Substitutions in a minibinder against UPF0235 protein EA379_00945

The target is UPF0235 protein EA379_00945 from Planctomycetota.

Target sequence: MTTIIEPQPDGAILLRVKAVPGARRDAIAGPLGDRLKVRVSAPPEGGRANAAICAMVAAALGVRQRDVEVVSGRSAPEKSLRVRGAPADAAARLGV

Starting binder: DSSKIRKIIRRLIRAIARITRRLRRSKNKRTRRYLVRSLTFSIKWLRVISRHNRGLLSRRLRRRVRRVIRRARKAIRRARRQNQ

Predicted complex (target, then binder):
Amino acid sequence: MTTIIEPQPDGAILLRVKAVPGARRDAIAGPLGDRLKVRVSAPPEGGRANAAICAMVAAALGVRQRDVEVVSGRSAPEKSLRVRGAPADAAARLGV
Amino acid sequence: DSSKIRKIIRRLIRAIARITRRLRRSKNKRTRRYLVRSLTFSIKWLRVISRHNRGLLSRRLRRRVRRVIRRARKAIRRARRQNQ
């Protein structure tokens, strides 16, 4: 079935997330079904949430923020991110 | 870009080899679990890239891919027995 983290043919990885609003601080919160739950203080539909999510994932994976981009769900809580240059232990770092 | 793909493949080969060595030497269950998770995903990652880009890989590089995966899988099987 669909997994939270999927390798891509070009060497990037695809990461499926669910943005959950109302957090005091932004955090990666672990698996939730077929997505990685991420808590955000900003509304999930807006660009501030997208930027925060990319920053959190980039920090967790040790890549630059510009190496993480939202490729679907920019205006939805269910988002897919493309990550370039992720480390080999990316899945373990994210707990997935 | 074919040179970027080969760089990623070489990076993954080296990383999988390092994680495999750490797994073989690991002394506790929590560390083994983390390293098995890392290897499981990175093997899948290397296979996806190498299969989709087979024409860009030399025979020698393809042999390195197969060898590192074989050794990593052997280490995973050993670690799973140790965790029982």

All structures and effects on binding described here come from computation, not from experiment.

1. Problem: The starting binder is the first parent sequence, the design a mutant must beat. What does Y34D/K44Y, in its second helix, do? Solution: Predicted affinity falls sharply, and the binder docks differently. Tyr34 hydrogen-bonds to target Asp89 and touches Ala92, whereas Asp34 finds no steady partner. Lys44 forms a salt bridge with target Glu6, whereas Tyr44 meets target Ala19, Pro21 and Pro77. Either loss could have unseated the binder.

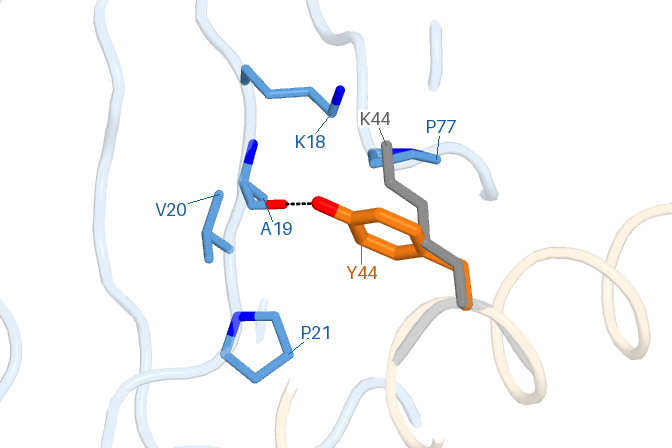
K44Y near target Ala19, Pro21 and Pro77, with the old binder laid onto the new pose (old side chain gray, new orange, target blue). Each close-up shows one of several predicted models, with close polar atoms joined by dashes; the text follows the consensus of the predictions, so the two can differ.

2. Problem: How does I5A, in the first helix, compare with the parent sequence? Solution: Predicted affinity falls. The binder's Ile5 rests against Asp10 in a target loop, a contact that alanine, probably too short, does not maintain.

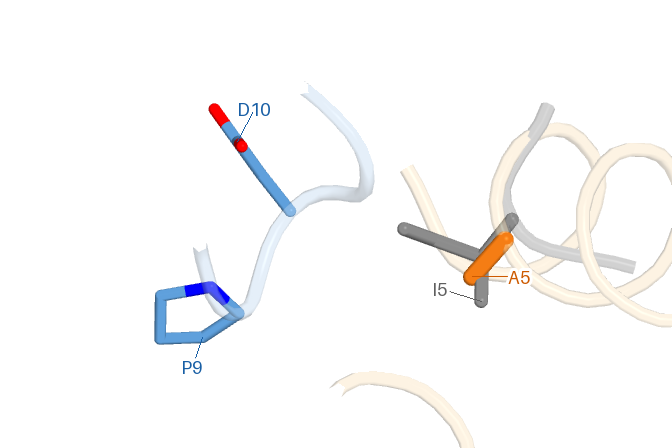
I5A with target Pro9 and Asp10.

3. Problem: What follows when F41Y adds a hydroxyl in the second helix? Solution: Predicted affinity falls steeply, and no reliable pose emerges. The binder's Phe41 sits among target Ile5, Pro7, Ile13 and Ala91. This nonpolar patch probably offers a hydroxyl little room and no good partner.

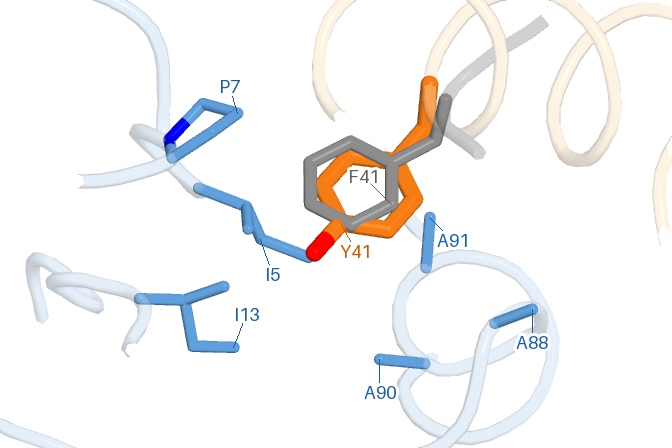
F41Y with target Ile5, Pro7, Ile13 and Ala91.

4. Problem: What is the effect of S42R, one position along? Solution: There is a large fall in predicted affinity, with no dependable placement of the binder. Its Ser42 only grazes target Ala88, but a long, charged arginine may not fit so near that loop.

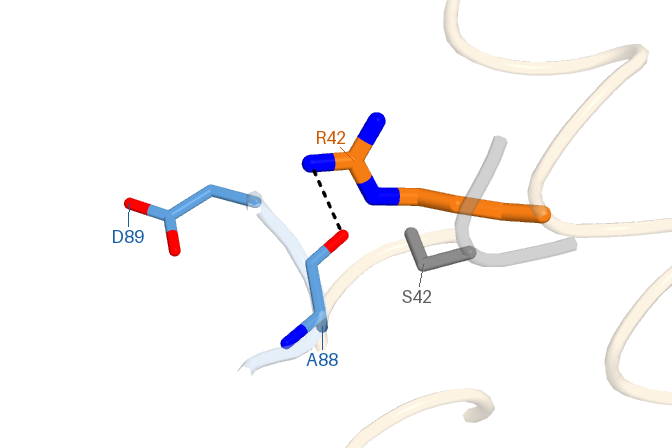
S42R beside target Ala88 and Asp89.

5. Problem: How does the first-helix mutant L12H fare? Solution: Its predicted affinity falls far. His12 meets target Ala88 as leucine does, and binder Val48 gains target Gln8 and Pro9. However, binder Ile8, Tyr34 and Arg37 lose contacts with target Gly11, Asp89 and Ala92, respectively. The more polar ring seems to shift the interface.

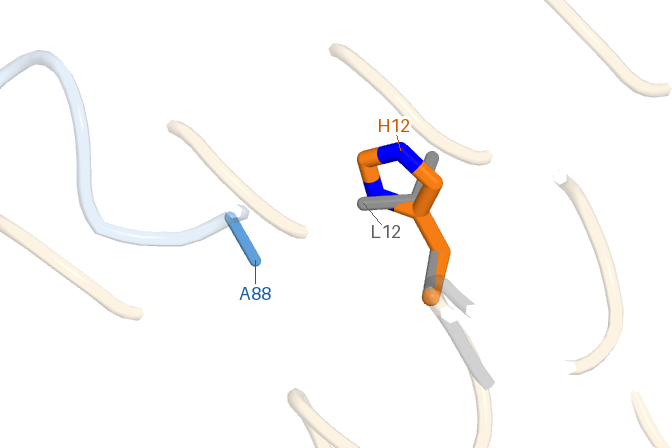
L12H beside target Ala88.

6. Problem: What happens with aspartate at binder position 41, in F41D? Solution: Predicted affinity falls heavily, and the pose becomes uncertain. Aspartate probably cannot cover the nonpolar target patch that phenylalanine occupies, and burying its charge there would be costly.

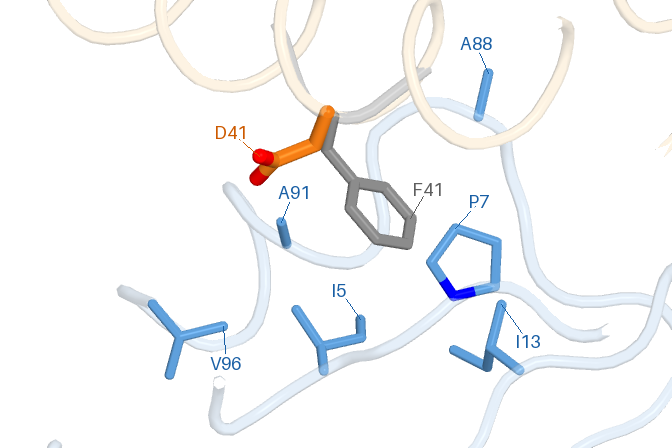
F41D laid onto the parent's pose, with target Ile5, Pro7, Ile13 and Ala91.

7. Problem: What does R11L do in the first helix? Solution: The mutant's predicted affinity falls. Binder Arg11 hydrogen-bonds to the backbone of target Ala86. Leucine's shorter side chain has no donor group and makes no lasting contact, which likely explains the loss.

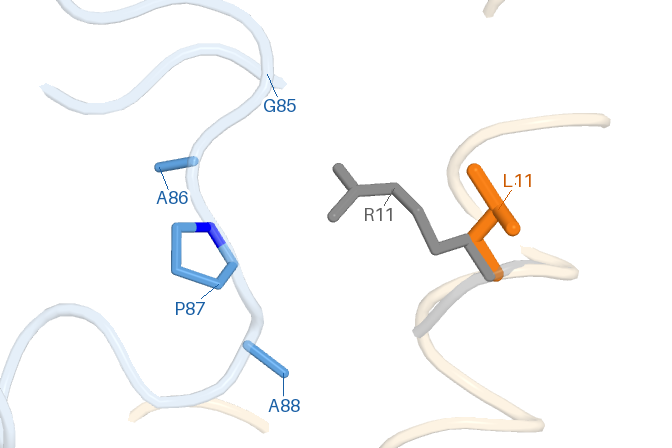
R11L near target Ala86, Pro87 and Ala88.

8. Problem: How does S42A/I49V, in the second helix, compare? Solution: Predicted affinity rises, and this mutant becomes the parent sequence. Like serine, Ala42 just brushes target Ala88. Ile49 lies against target Gly11, whereas Val49 lightly touches Gln8, Pro9 and Gly11, and binder Val48 gains target Gln8. Alanine's preference for helices or valine's smaller size may help, but neither substitution is tested alone.

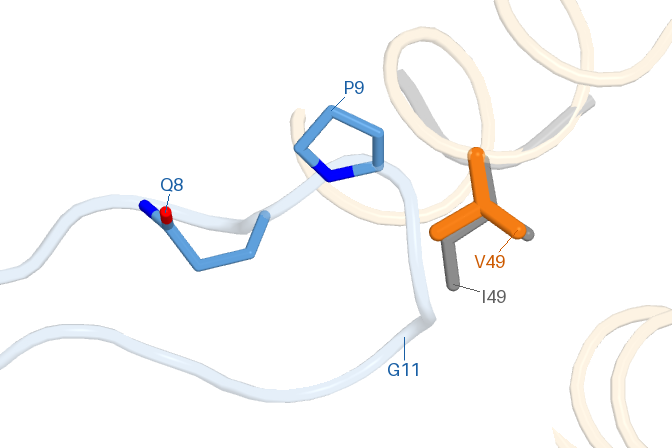
I49V with target Gln8, Pro9 and Gly11.

9. Problem: What comes of placing an aromatic residue on each helix with R11W/A42Y? Solution: Predicted affinity falls a long way, leaving no trustworthy pose. The mutant gives up the arginine that bonds to target Ala86 and puts a large ring near target Ala88. Both could contribute, given the results for R11L and S42R.

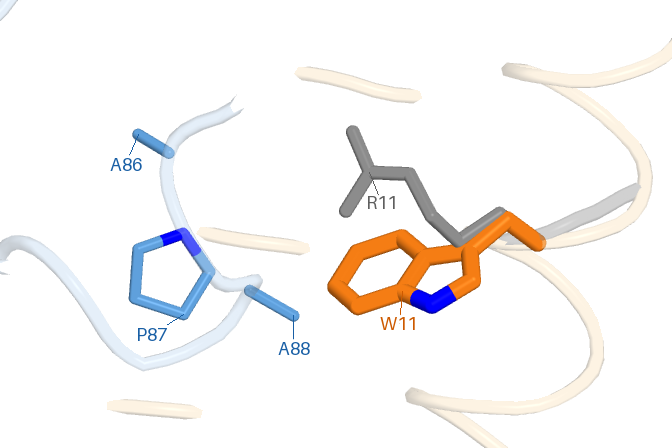
R11W laid onto the parent's pose, with target Ala86, Pro87 and Ala88.

10. Problem: What does A15E/F41Y do across the two helices? Solution: Predicted affinity falls sharply. Binder Ala15 scarcely reaches target Ala88, while Glu15 presses against it and hydrogen-bonds to its backbone. Binder Arg37 trades target Ala92 for a bond to the Val96 backbone. Tyr41 keeps target Ile5, Pro7 and Ala91 but loses Ile13. The new bonds evidently do not rescue a tyrosine mutant, though Glu15's own effect is unknown.

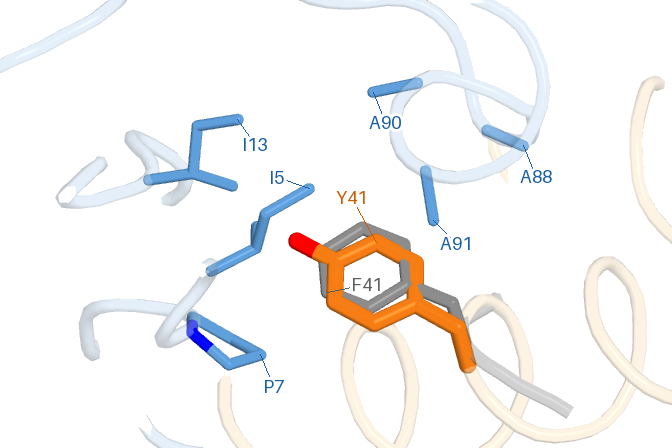
F41Y with target Ile5, Pro7, Ile13, Ala88, Ala90 and Ala91.

11. Problem: How does the second helix respond to R37W/V48A? Solution: Predicted affinity is essentially unchanged, so the parent sequence stays. Trp37 retains arginine's contact with target Ala92, adds Gly95 and Val96, and hydrogen-bonds to the Val96 backbone. Ala48 keeps target Pro7 but loses Gln8, while binder Val49 settles against target Gly11. Gains and losses may cancel, or both substitutions may be neutral.

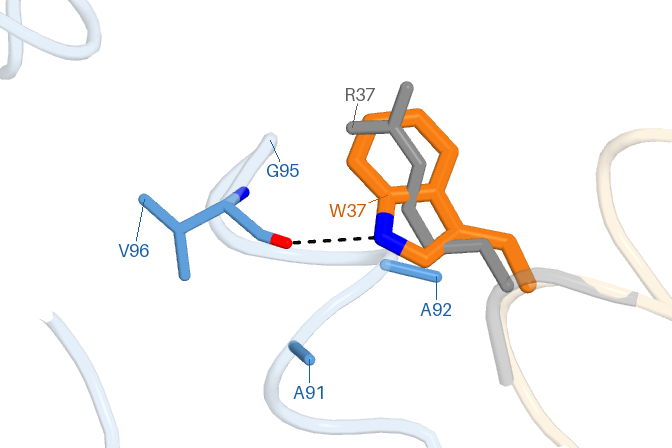
R37W with target Ala91, Ala92, Gly95 and Val96.

12. Problem: What happens when S38A removes a hydroxyl from the second helix? Solution: Predicted affinity rises, and the substitution joins the parent sequence. Ala38 lies against target Asp89, as serine does. Binder Ala42 now sits firmly on target Ala88 and binder Arg37 reaches target Gly95, although binder Val48 leaves target Gln8. Alanine may steady the helix and spare the cost of burying a hydroxyl.

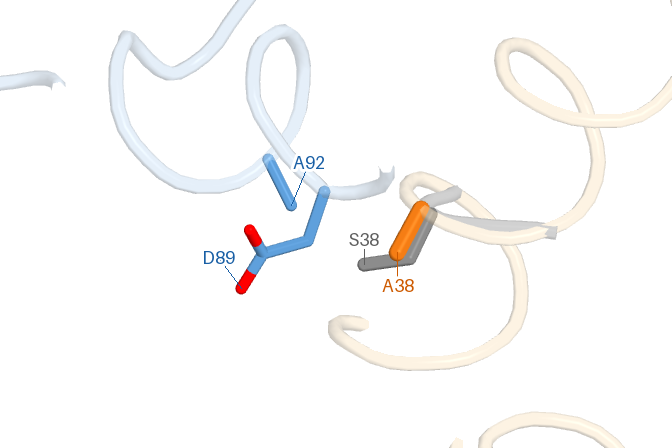
S38A with target Asp89 and Ala92.

13. Problem: How does this parent sequence take F41Y/V48T? Solution: The fall in predicted affinity is large. Thr48 touches target Pro7 as valine does, but Tyr41 again misses target Ile13, and binder Arg37 loses its packing and backbone hydrogen bond with target Gly95. Tyrosine is the likelier cause, since it is also unfavorable alone.

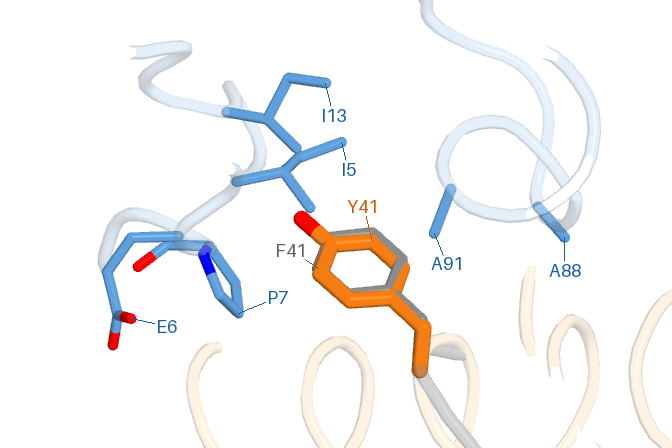
F41Y with target Ile5, Glu6, Pro7, Ile13, Ala88 and Ala91.

14. Problem: What does phenylalanine do at binder position 42, in A42F? Solution: Predicted affinity falls steeply, with no convincing pose. Alanine already fits against target Ala88. Because charged, polar and nonpolar large residues all fare badly here, size is the probable obstacle.

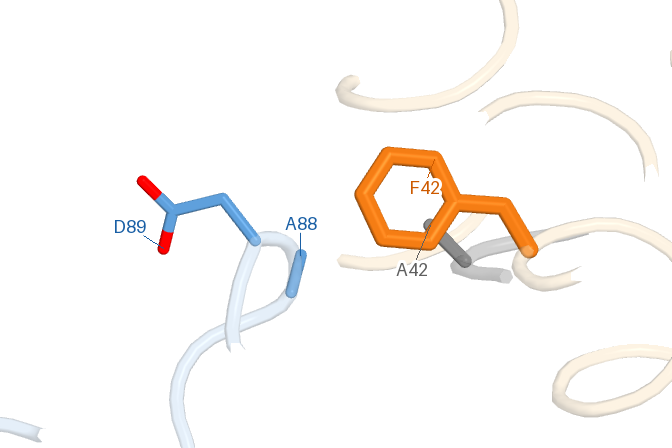
A42F beside target Ala88 and Asp89.

15. Problem: What is the result of I5T/F41V, one substitution in each helix? Solution: Predicted affinity falls greatly, and the binder has no reliable placement. Threonine shortens the side chain facing target Asp10. Valine is nonpolar but probably too small to span target Ile5, Pro7, Ile13 and Ala91. Their shares of the loss cannot be separated.

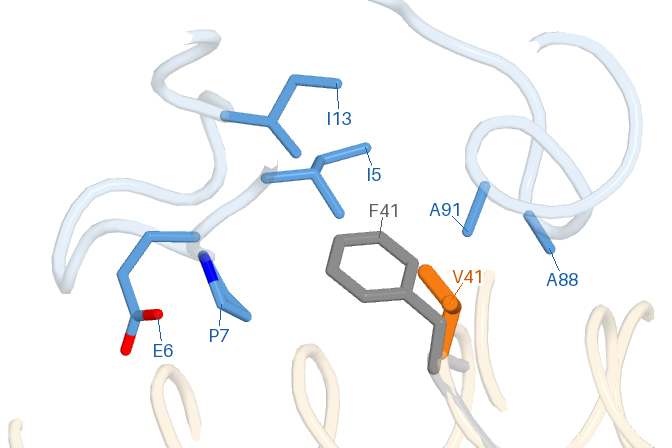
F41V laid onto the parent's pose, with target Ile5, Pro7, Ile13 and Ala91.

16. Problem: How does Y34I/W45N, replacing two second-helix aromatics, compare? Solution: Predicted affinity falls far. Ile34 lacks tyrosine's hydrogen bond to target Asp89 and only skims Ala92. Trp45 covers target Pro7, Gly11, Ile13, Ala86, Pro87 and Ala88 and bonds to the Gly11 backbone, whereas Asn45 keeps only Pro7. Binder Val48 gains target Gln8 and Pro9, and binder Arg37 loses target Gly95. Losing tryptophan's broad coverage probably matters, though it is not tested alone.

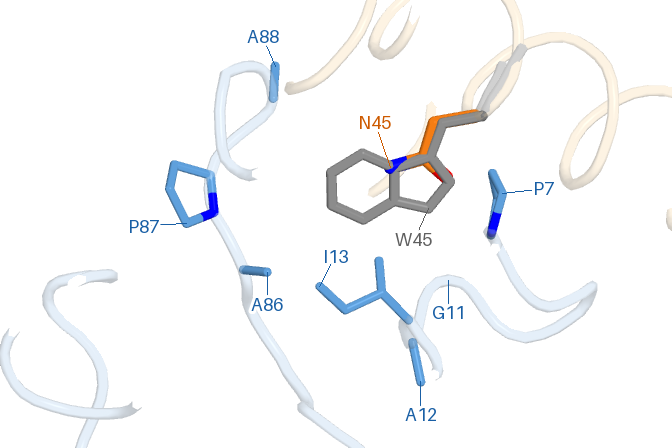
W45N with target Pro7, Gly11, Ile13, Ala86, Pro87 and Ala88.

The best design overall is S38A/S42A/I49V, with higher predicted affinity than the starting binder and a confidently modelled interface.

Final binder: DSSKIRKIIRRLIRAIARITRRLRRSKNKRTRRYLVRALTFAIKWLRVVSRHNRGLLSRRLRRRVRRVIRRARKAIRRARRQNQ

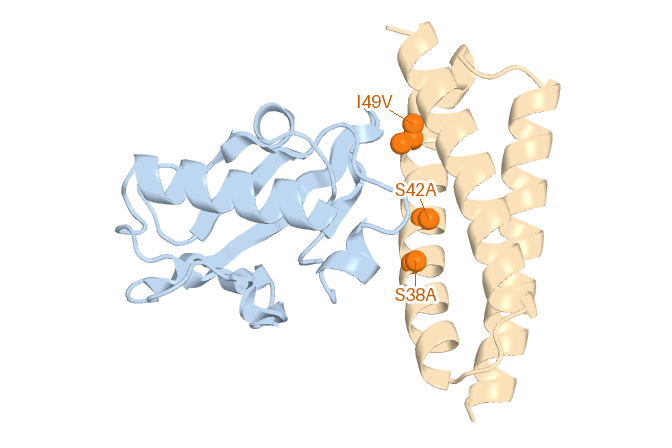
The final complex, with the target pale blue, the binder pale orange and the side chains that differ from the start as orange spheres.

The predictions favor a binder whose second helix lays Phe41 and Trp45 across the target's nonpolar strand residues, notably Pro7 and Ile13, with the tryptophan extending to the Ala86 to Ala88 loop. Beside them, binder positions 38 and 42 do best with small side chains, alanine in the best design, facing target Asp89 and Ala88. Valine is accepted at binder position 49, and positions 37 and 48 tolerate at least one paired change.

Around this core, the predictions favor binder Ile5 against target Asp10, Leu12 against target Ala88, and Arg11 bonding to the target's Ala86 backbone. Binder Tyr34 and Lys44, paired with target Asp89 and Glu6, also appear worth keeping, although they are changed only in double mutants. The changes to avoid are a hydroxyl or negative charge at binder position 41, bulk at 42, histidine at 12 and, probably, shrinking either central aromatic.